# Nanobody contacts on a charged face of adenosylmethionine decarboxylase

This site on adenosylmethionine decarboxylase posed a problem of mixed chemistry. Its helices exposed several acidic side chains, yet among them sat a lysine and a patch of nonpolar residues. A binder had to cover that patch while accommodating charges of both signs. No binding was measured, and all structures and effects described here came from computational prediction.

Target sequence: MFGPHLILDLYGCRKDKLRDKSYIKEFLEYLPNELGLTKISEAVVNYYKTPTPGISGFILISESHITVHTFIEEGYAAIDIFSCKEFDADLATKIISETFEPKKLERKLLNRGVHYPMSLRKAIQRNLRERVTYVVK

Starting nanobody: QVQLAETGGGLVQPGGARTLSCAASESISNFNAIGWYRQAPGKPRELVAEIINGDLILYGDSLKGRFTISRDNAANTVNLQMNNLAPEDTALYYCNALLIRGGRTRQYWGQGTQVTVSS

Here is the predicted structure of the unmutated complex.
Amino acid sequence: MFGPHLILDLYGCRKDKLRDKSYIKEFLEYLPNELGLTKISEAVVNYYKTPTPGISGFILISESHITVHTFIEEGYAAIDIFSCKEFDADLATKIISETFEPKKLERKLLNRGVHYPMSLRKAIQRNLRERVTYVVK
Amino acid sequence: QVQLAETGGGLVQPGGARTLSCAASESISNFNAIGWYRQAPGKPRELVAEIINGDLILYGDSLKGRFTISRDNAANTVNLQMNNLAPEDTALYYCNALLIRGGRTRQYWGQGTQVTVSS
Repeated sequence: MFGPHLILDLYGCRKDKLRDKSYIKEFLEYLPNELGLTKISEAVVNYYKTPTPGISGFILISESHITVHTFIEEGYAAIDIFSCKEFDADLATKIISETFEPKKLERKLLNRGVHYPMSLRKAIQRNLRERVTYVVK
Repeated sequence: QVQLAETGGGLVQPGGARTLSCAASESISNFNAIGWYRQAPGKPRELVAEIINGDLILYGDSLKGRFTISRDNAANTVNLQMNNLAPEDTALYYCNALLIRGGRTRQYWGQGTQVTVSS
């Protein structure tokens, strides 16, 4: 398996938190440290006005990312953490909830790359064995 | 140093009910999150239920709505009501608290209380 992917949908968030660009940038810089994940970039955060006001941001961590998308008037935030390294998803959920103060959240934790790291050589050998089976007479 | 103490564990028959209680050495309203985890033999520790920011409740995915978390500010406890218990609920149940101060997090764990479901 390559690694976990935590997906959070936050509803009824505090709008002052969702519109605060500096607050979201600081959150993206802070969260990897608290989860023991290695940052490989600075956080990037951009405000968008159309079709509805929001902030989109991300930070790169070793071999993956953390992303935030806020929809200020709707009080909604979409957040995901994808990492090759295991992390405490329950701790991440608590920190994210403290940051944006949702009234309701929905959470999914997925295992990505279930067959990683199947080598190319093993994949070729498997295909060759199947072909040899059919070649016999 | 924050201390958490679990009570209410023990042996229970299948289909039975039990209430666990977590007492804290300081006001439970000071924590950013407080709740319950469990660990069955040979399995990783998993979330059972948690109260976040005093009113947001998160339940673990495997509980089928049989468990209810509540807090009692007057008694300074966080309680887990467990209903229709089954052998798969046999585990060591831990209280957990999260404190966030100055951009840093601290987690506190109790010693756990054993719940055993068997006839």

Residues are numbered sequentially along each chain, without an antibody numbering scheme. In the starting model, all three binder CDRs and two framework residues met the target helix running from D90 to E98. CDR3 also reached target Y30 and E34 on another helix, while CDR2 extended to a strand at target K104 and L105. Each variant was made from the current lead and compared with it.

## CDR3 across the helices

The first variant combined N96K and G103L in CDR3. Binder N96 had hydrogen-bonded to target K94, and the backbone of binder G103 to target Y30. The predicted grip on the target was greatly loosened, and the starting design remained the lead. No reliable binding pose emerged. A lysine facing K94 could have replaced a hydrogen bond with repulsion, but the two changes were not separated.

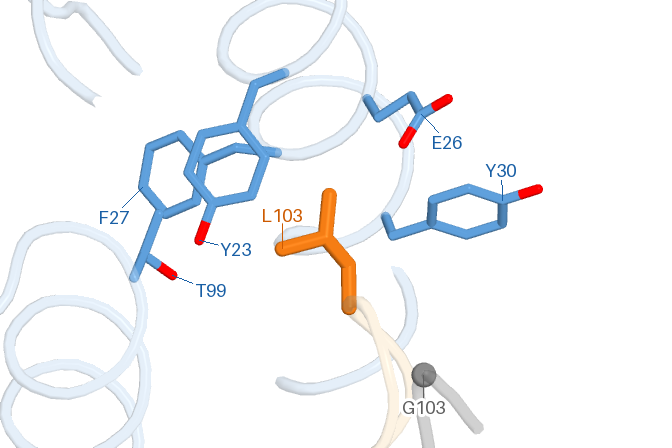
The G103L change near target E26, F27 and Y30, with the old side chain in gray, the new one in orange and target residues in blue. Each close-up shows one of several predicted models, with close polar atoms joined by dashes; only those that persist from model to model count as bonds in the text.

G103R changed the same glycine, with its backbone bond to target Y30, on its own. With arginine in place, predicted binding rose, and this variant became the current lead. Binder R103 packed against target E26 and Y30 and formed a salt bridge with E26, while binder I100 gained contact with target I95. Arginine probably suited the spot because its long stem could lie along the aromatic ring while its charged tip reached the carboxylate.

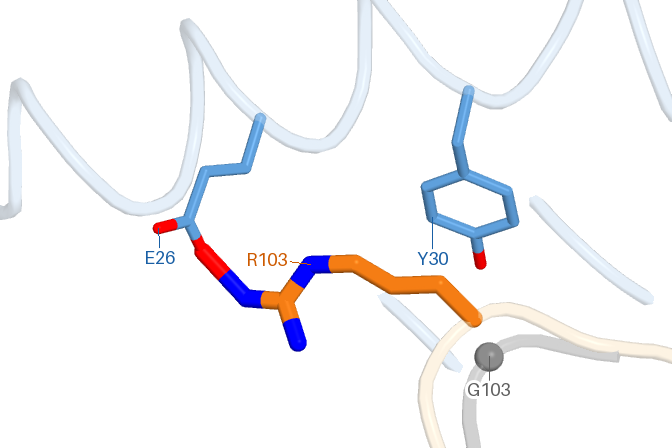
The G103R change beside target E26 and Y30.

## CDR2 at the helix end

N53R replaced a CDR2 asparagine that had hydrogen-bonded to the backbone of target S97 and rested against E98. In modelled binding, the variant was essentially unchanged, and it was not kept. The arginine lay against target E98 and E101 and hydrogen-bonded to the backbone of P102. It formed no salt bridge despite its acidic neighbours, and seemingly traded one set of contacts for another of similar value.

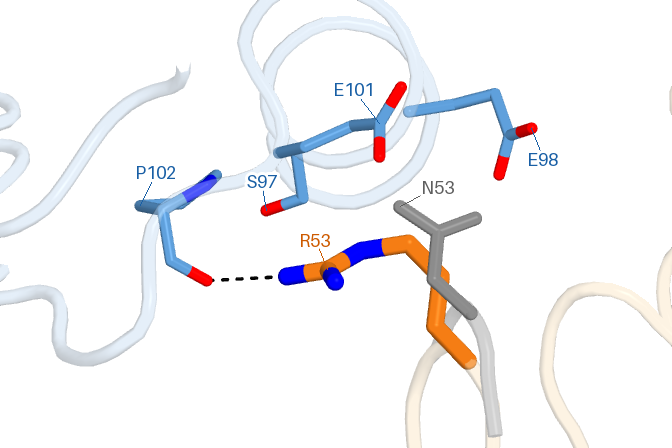
The N53R change near target S97, E98, E101 and P102.

## The CDR3 tip

R103P put proline in place of the binder arginine that had paired with target E26 and packed on Y30. The change was expected to lower affinity sharply and was discarded. The model gave no trustworthy pose. Losing the salt bridge was unlikely to be the whole explanation, since glycine had supported a pose here. Proline also restricts the backbone and lacks an amide hydrogen, so it may have distorted the loop.

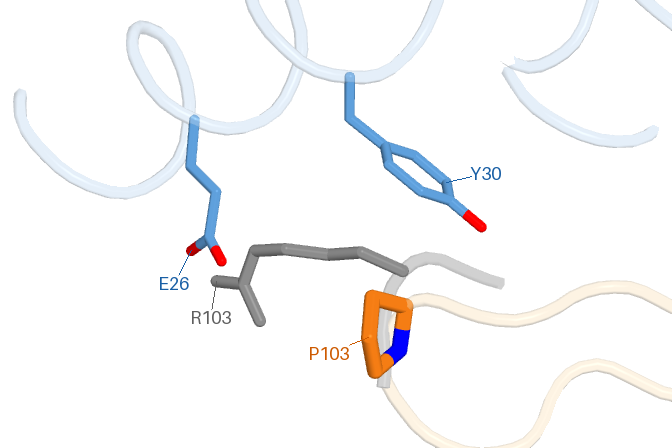
The R103P change beside target E26 and Y30.

## Around the target's central lysine

The binder was next altered by E50D and D55S, both in CDR2. E50 had packed against target K94 and formed a salt bridge with it, whereas D55 had no persistent target contact. The computed grip tightened, and both changes entered the current lead. D50 kept the packing and the salt bridge, S55 made no lasting contact, and binder L58 newly packed on target T93. The shorter acid may have let CDR2 settle closer, or removing D55 may have eased repulsion from an acidic surface. Neither change could be credited alone.

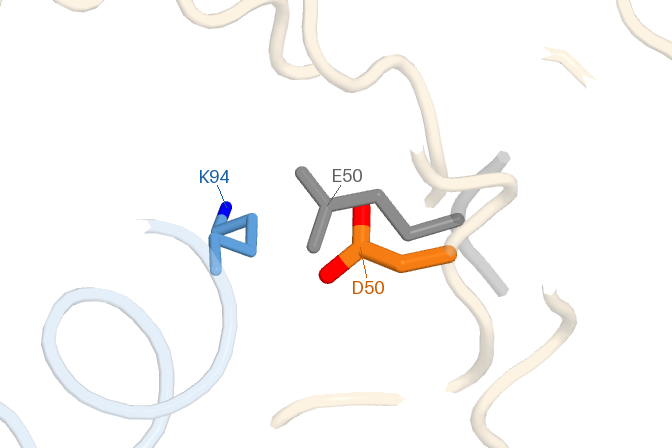
The E50D change beside target K94.

L99V shortened a CDR3 residue that had no consistent contact with the target. With valine in place, predicted binding stayed about level, and the lead kept its leucine. The valine likewise stayed off the target, although binder R103 lost its packing against target E26. A conservative swap away from the contact surface apparently mattered little.

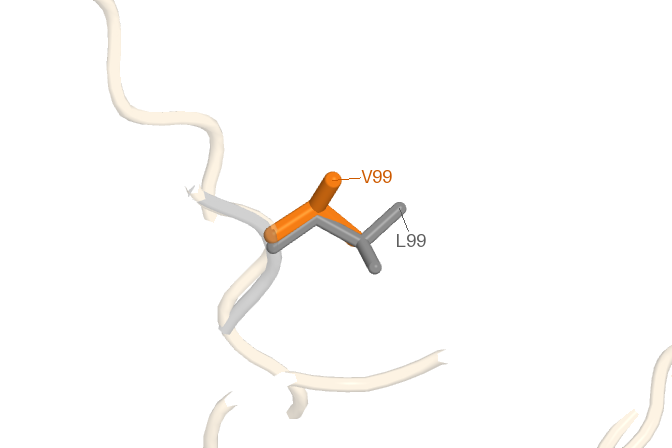
The L99V change, with no target residue close enough to be drawn.

L98A trimmed the neighbouring binder leucine, which had packed against target L91 and K94. The variant was impaired in predicted binding and was dropped. Alanine only grazed K94. Binder D50 also lost packing on K94, binder T105 lost packing on target E34, and binder N53 exchanged its hydrogen bond to target E98 for one to the S97 backbone. The leucine probably both covered nonpolar surface and helped seat the surrounding contacts.

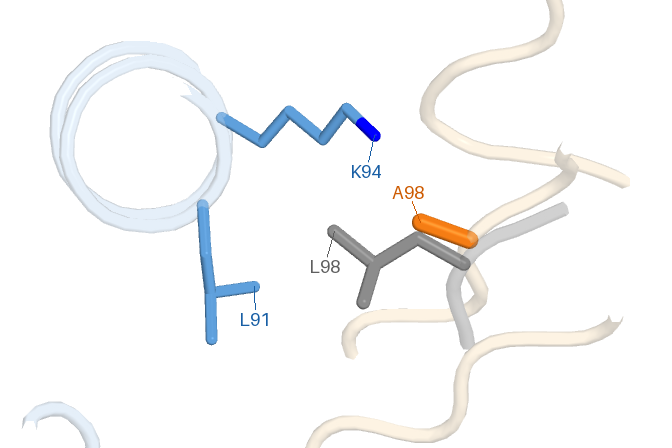
The L98A change beside target L91 and K94.

## The flanks of the site

T105E replaced a CDR3 threonine that had hydrogen-bonded to target E34 through both backbone and side chain, and had packed on E34 and I95. The change was expected to reduce affinity severely and was not retained. No dependable pose was found. The likely cause was a new carboxylate forced against the negative charge of E34 and the nonpolar side chain of I95.

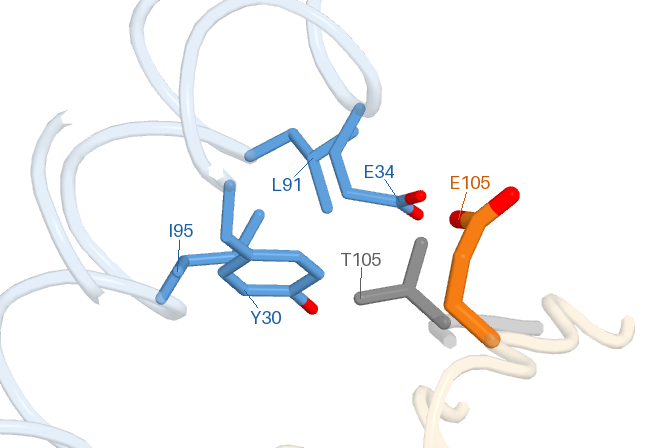
The T105E variant laid onto the earlier design's pose, near target Y30, E34, L91 and I95.

In CDR2, I52V removed one carbon from an isoleucine that had touched target K94 and S97. The modelled grip stayed much as it was, and the lead kept isoleucine. Valine still packed against K94 but no longer against S97, which suggested that the S97 contact contributed little.

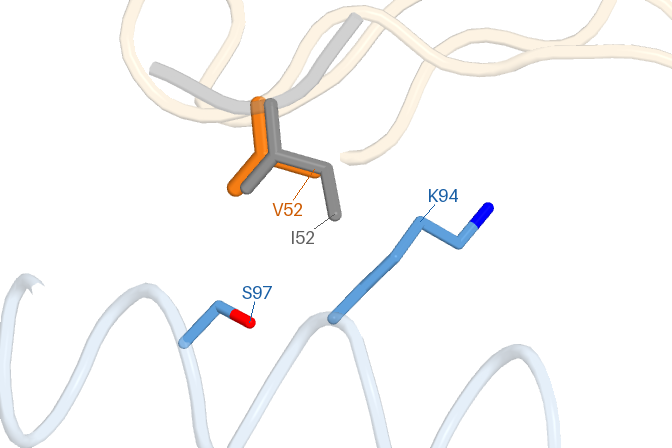
The I52V change beside target K94 and S97.

L56T changed a CDR2 leucine that had lightly brushed target S97 and the stretch from P102 to L105. With threonine in place, predicted binding fell, so the leucine stayed. Threonine made a hydrogen bond to the backbone of target P102, but this evidently did not compensate. Even loose nonpolar coverage of the strand may have been worth more than a polar bond that had to compete with water.

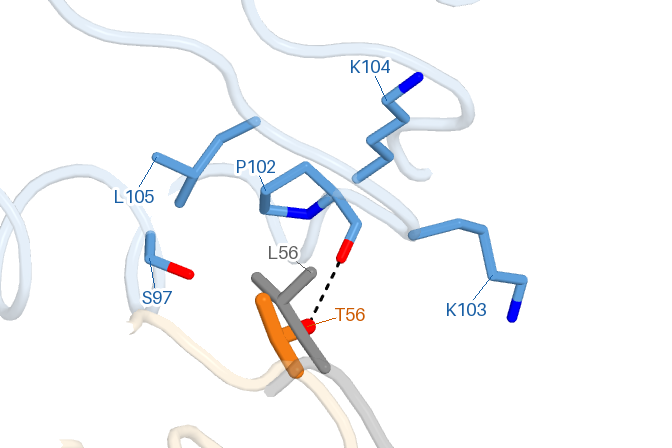
The L56T change near target S97, P102, K103, K104 and L105.

T105I removed the hydroxyl from the binder threonine that had bonded to target E34 and packed on E34 and I95. In computed binding, the variant was about the same as the lead and did not replace it. Isoleucine made neither hydrogen bond but packed against target Y30, E34 and I95. The added packing plausibly offset the lost bonds, so the position did not appear to need a polar residue.

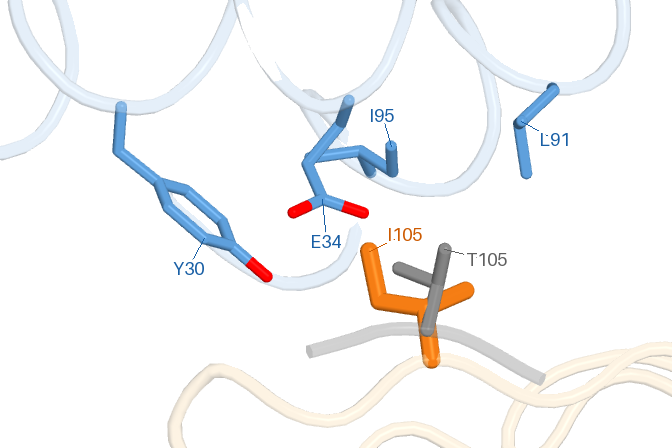
The T105I change among target Y30, E34, L91 and I95.

## The nonpolar patch and its rim

L98E introduced an acid in place of the binder leucine lying on target L91 and K94. It was expected to weaken affinity drastically and was set aside. The prediction yielded no credible pose. Although a glutamate might in principle pair with K94, that lysine already had binder D50 as a partner. Burying another charge against L91 was probably costly, in line with the need for nonpolar bulk suggested by alanine.

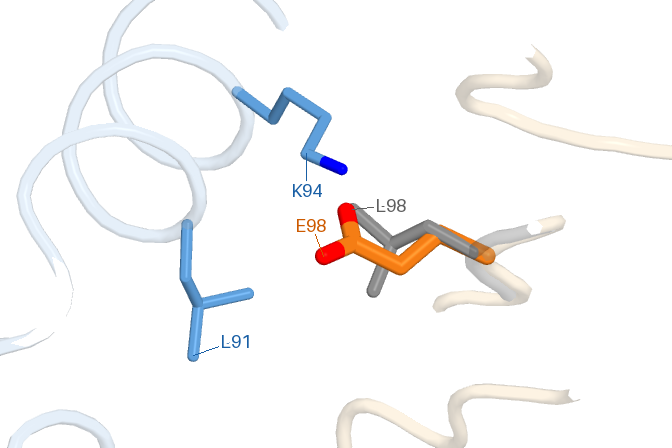
The L98E variant laid onto the earlier design's pose, near target L91 and K94.

The binder was then altered by T105S, which removed a methyl group from the threonine bonded to target E34 and packed on E34 and I95. Its predicted grip tightened, and the variant became the current lead. Serine kept both hydrogen bonds to E34 but gave up the packing, and binder R103 lost packing on target E26 while keeping its salt bridge. The contacts did not explain the gain, though an unbranched side chain may have made those hydrogen bonds with less strain.

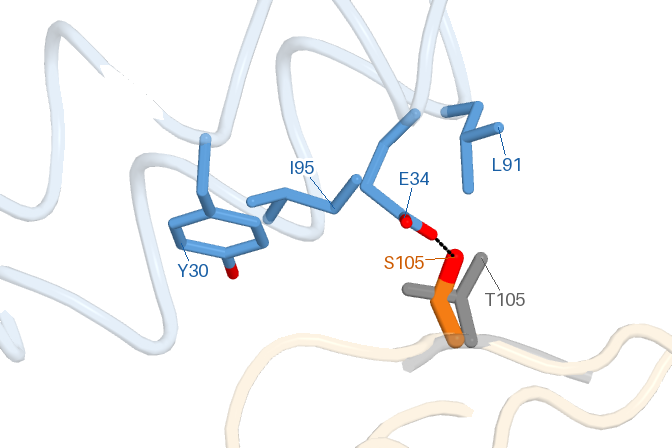
The T105S change among target Y30, E34, L91 and I95.

L98A and R103G were then made together. Binder L98 had packed on target L91 and K94, while R103 had paired with target E26 and lain against Y30. With both changes in place, modelled binding fell, and neither was kept. The pose shifted, leaving the alanine in faint contact with target K94 and E98, and the glycine with target Y23, E26 and F27. Binder A33 moved from K94 to E98, binder Y37 moved its hydrogen bond from K94 to the L91 backbone, and binder N32 lost its bond to E98. The direction agreed with the earlier single changes at both positions, suggesting that these side chains helped hold the binder in register.

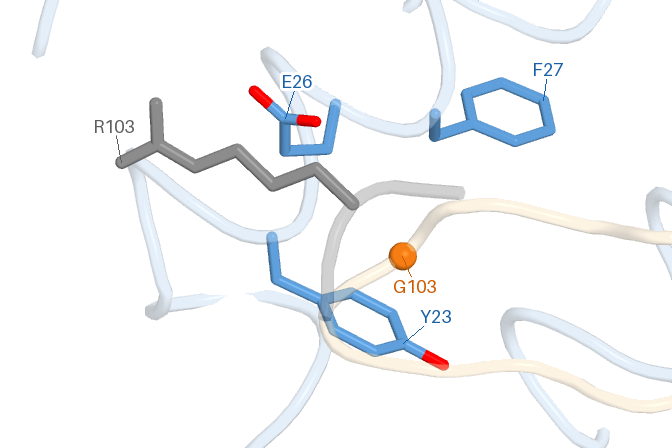
The R103G change near target Y23, E26 and F27, with the old binder laid onto the new pose.

## Along the central helix

I52L rearranged the branching of the CDR2 isoleucine, which in the current lead packed on target K94. Predicted binding was roughly unchanged, and the variant was not adopted. Leucine packed on target S97 instead, and binder N53 gained a hydrogen bond to S97. Binder L47 and D50 lost packing on target D90 and K94, respectively. As with valine, the position seemed tolerant of modest differences in aliphatic shape.

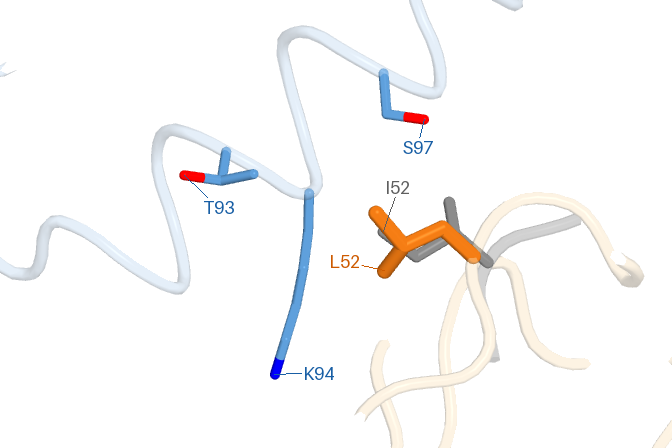
The I52L change near target T93, K94 and S97.

A33M enlarged a CDR1 alanine that had sat against target K94. The change was expected to lower affinity steeply and was rejected. The model could not place the binder with confidence. Methionine probably had too little room beside a lysine already surrounded by binder Y37, D50, I52, N96 and L98.

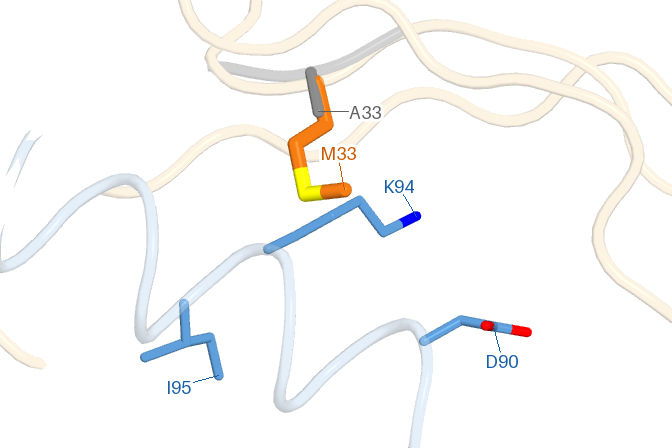
The A33M variant laid onto the earlier design's pose, near target D90, K94 and I95.

I100H altered a CDR3 isoleucine that had packed against target I95 and E98. The computed grip was greatly loosened, and the lead stayed as it was. Histidine touched and hydrogen-bonded to E98 but lost I95, and binder L56 lost its packing on target K104 and L105. The flat, polar ring was probably a poor cover for I95, and the loss at the strand suggested a wider disturbance.

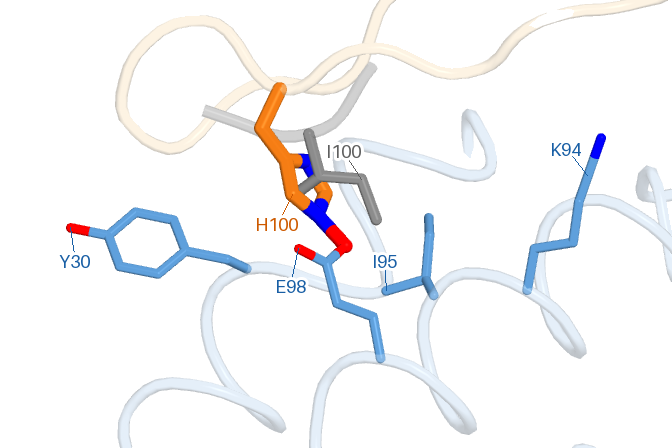
The I100H change near target Y30, K94, I95 and E98.

## The whole interface

The best design overall carried E50D, D55S, G103R and T105S. It was predicted to bind far better than the starting nanobody, and its interface was modelled with confidence.

Final nanobody: QVQLAETGGGLVQPGGARTLSCAASESISNFNAIGWYRQAPGKPRELVADIINGSLILYGDSLKGRFTISRDNAANTVNLQMNNLAPEDTALYYCNALLIRGRRSRQYWGQGTQVTVSS

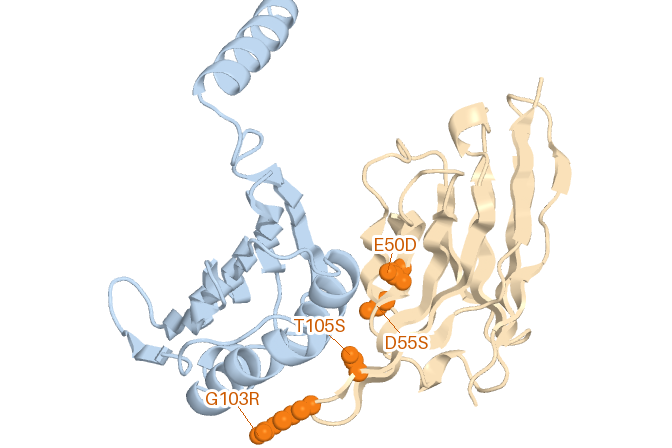
The final complex, with the target in pale blue, the binder in pale orange and the side chains that differ from the start as orange spheres.

The predictions favored a binder that enclosed target K94, with an acid at binder position 50, hydrogen bonds from Y37 and N96, and a small residue at 33. They favored aliphatic side chains at binder positions 98 and 100 over target L91 and I95, and leucine at 56 against the strand. On the other helix, arginine at binder position 103 paired with target E26, and serine at 105 did best opposite E34. Binder positions 52, 53 and 99 tolerated the substitutions tried.

The changes to avoid were acids at binder positions 98 and 105, proline at 103, bulk at 33 and a shortened side chain at 98. The predictions also disfavored giving up nonpolar coverage at 56 or 100, even in exchange for a new hydrogen bond.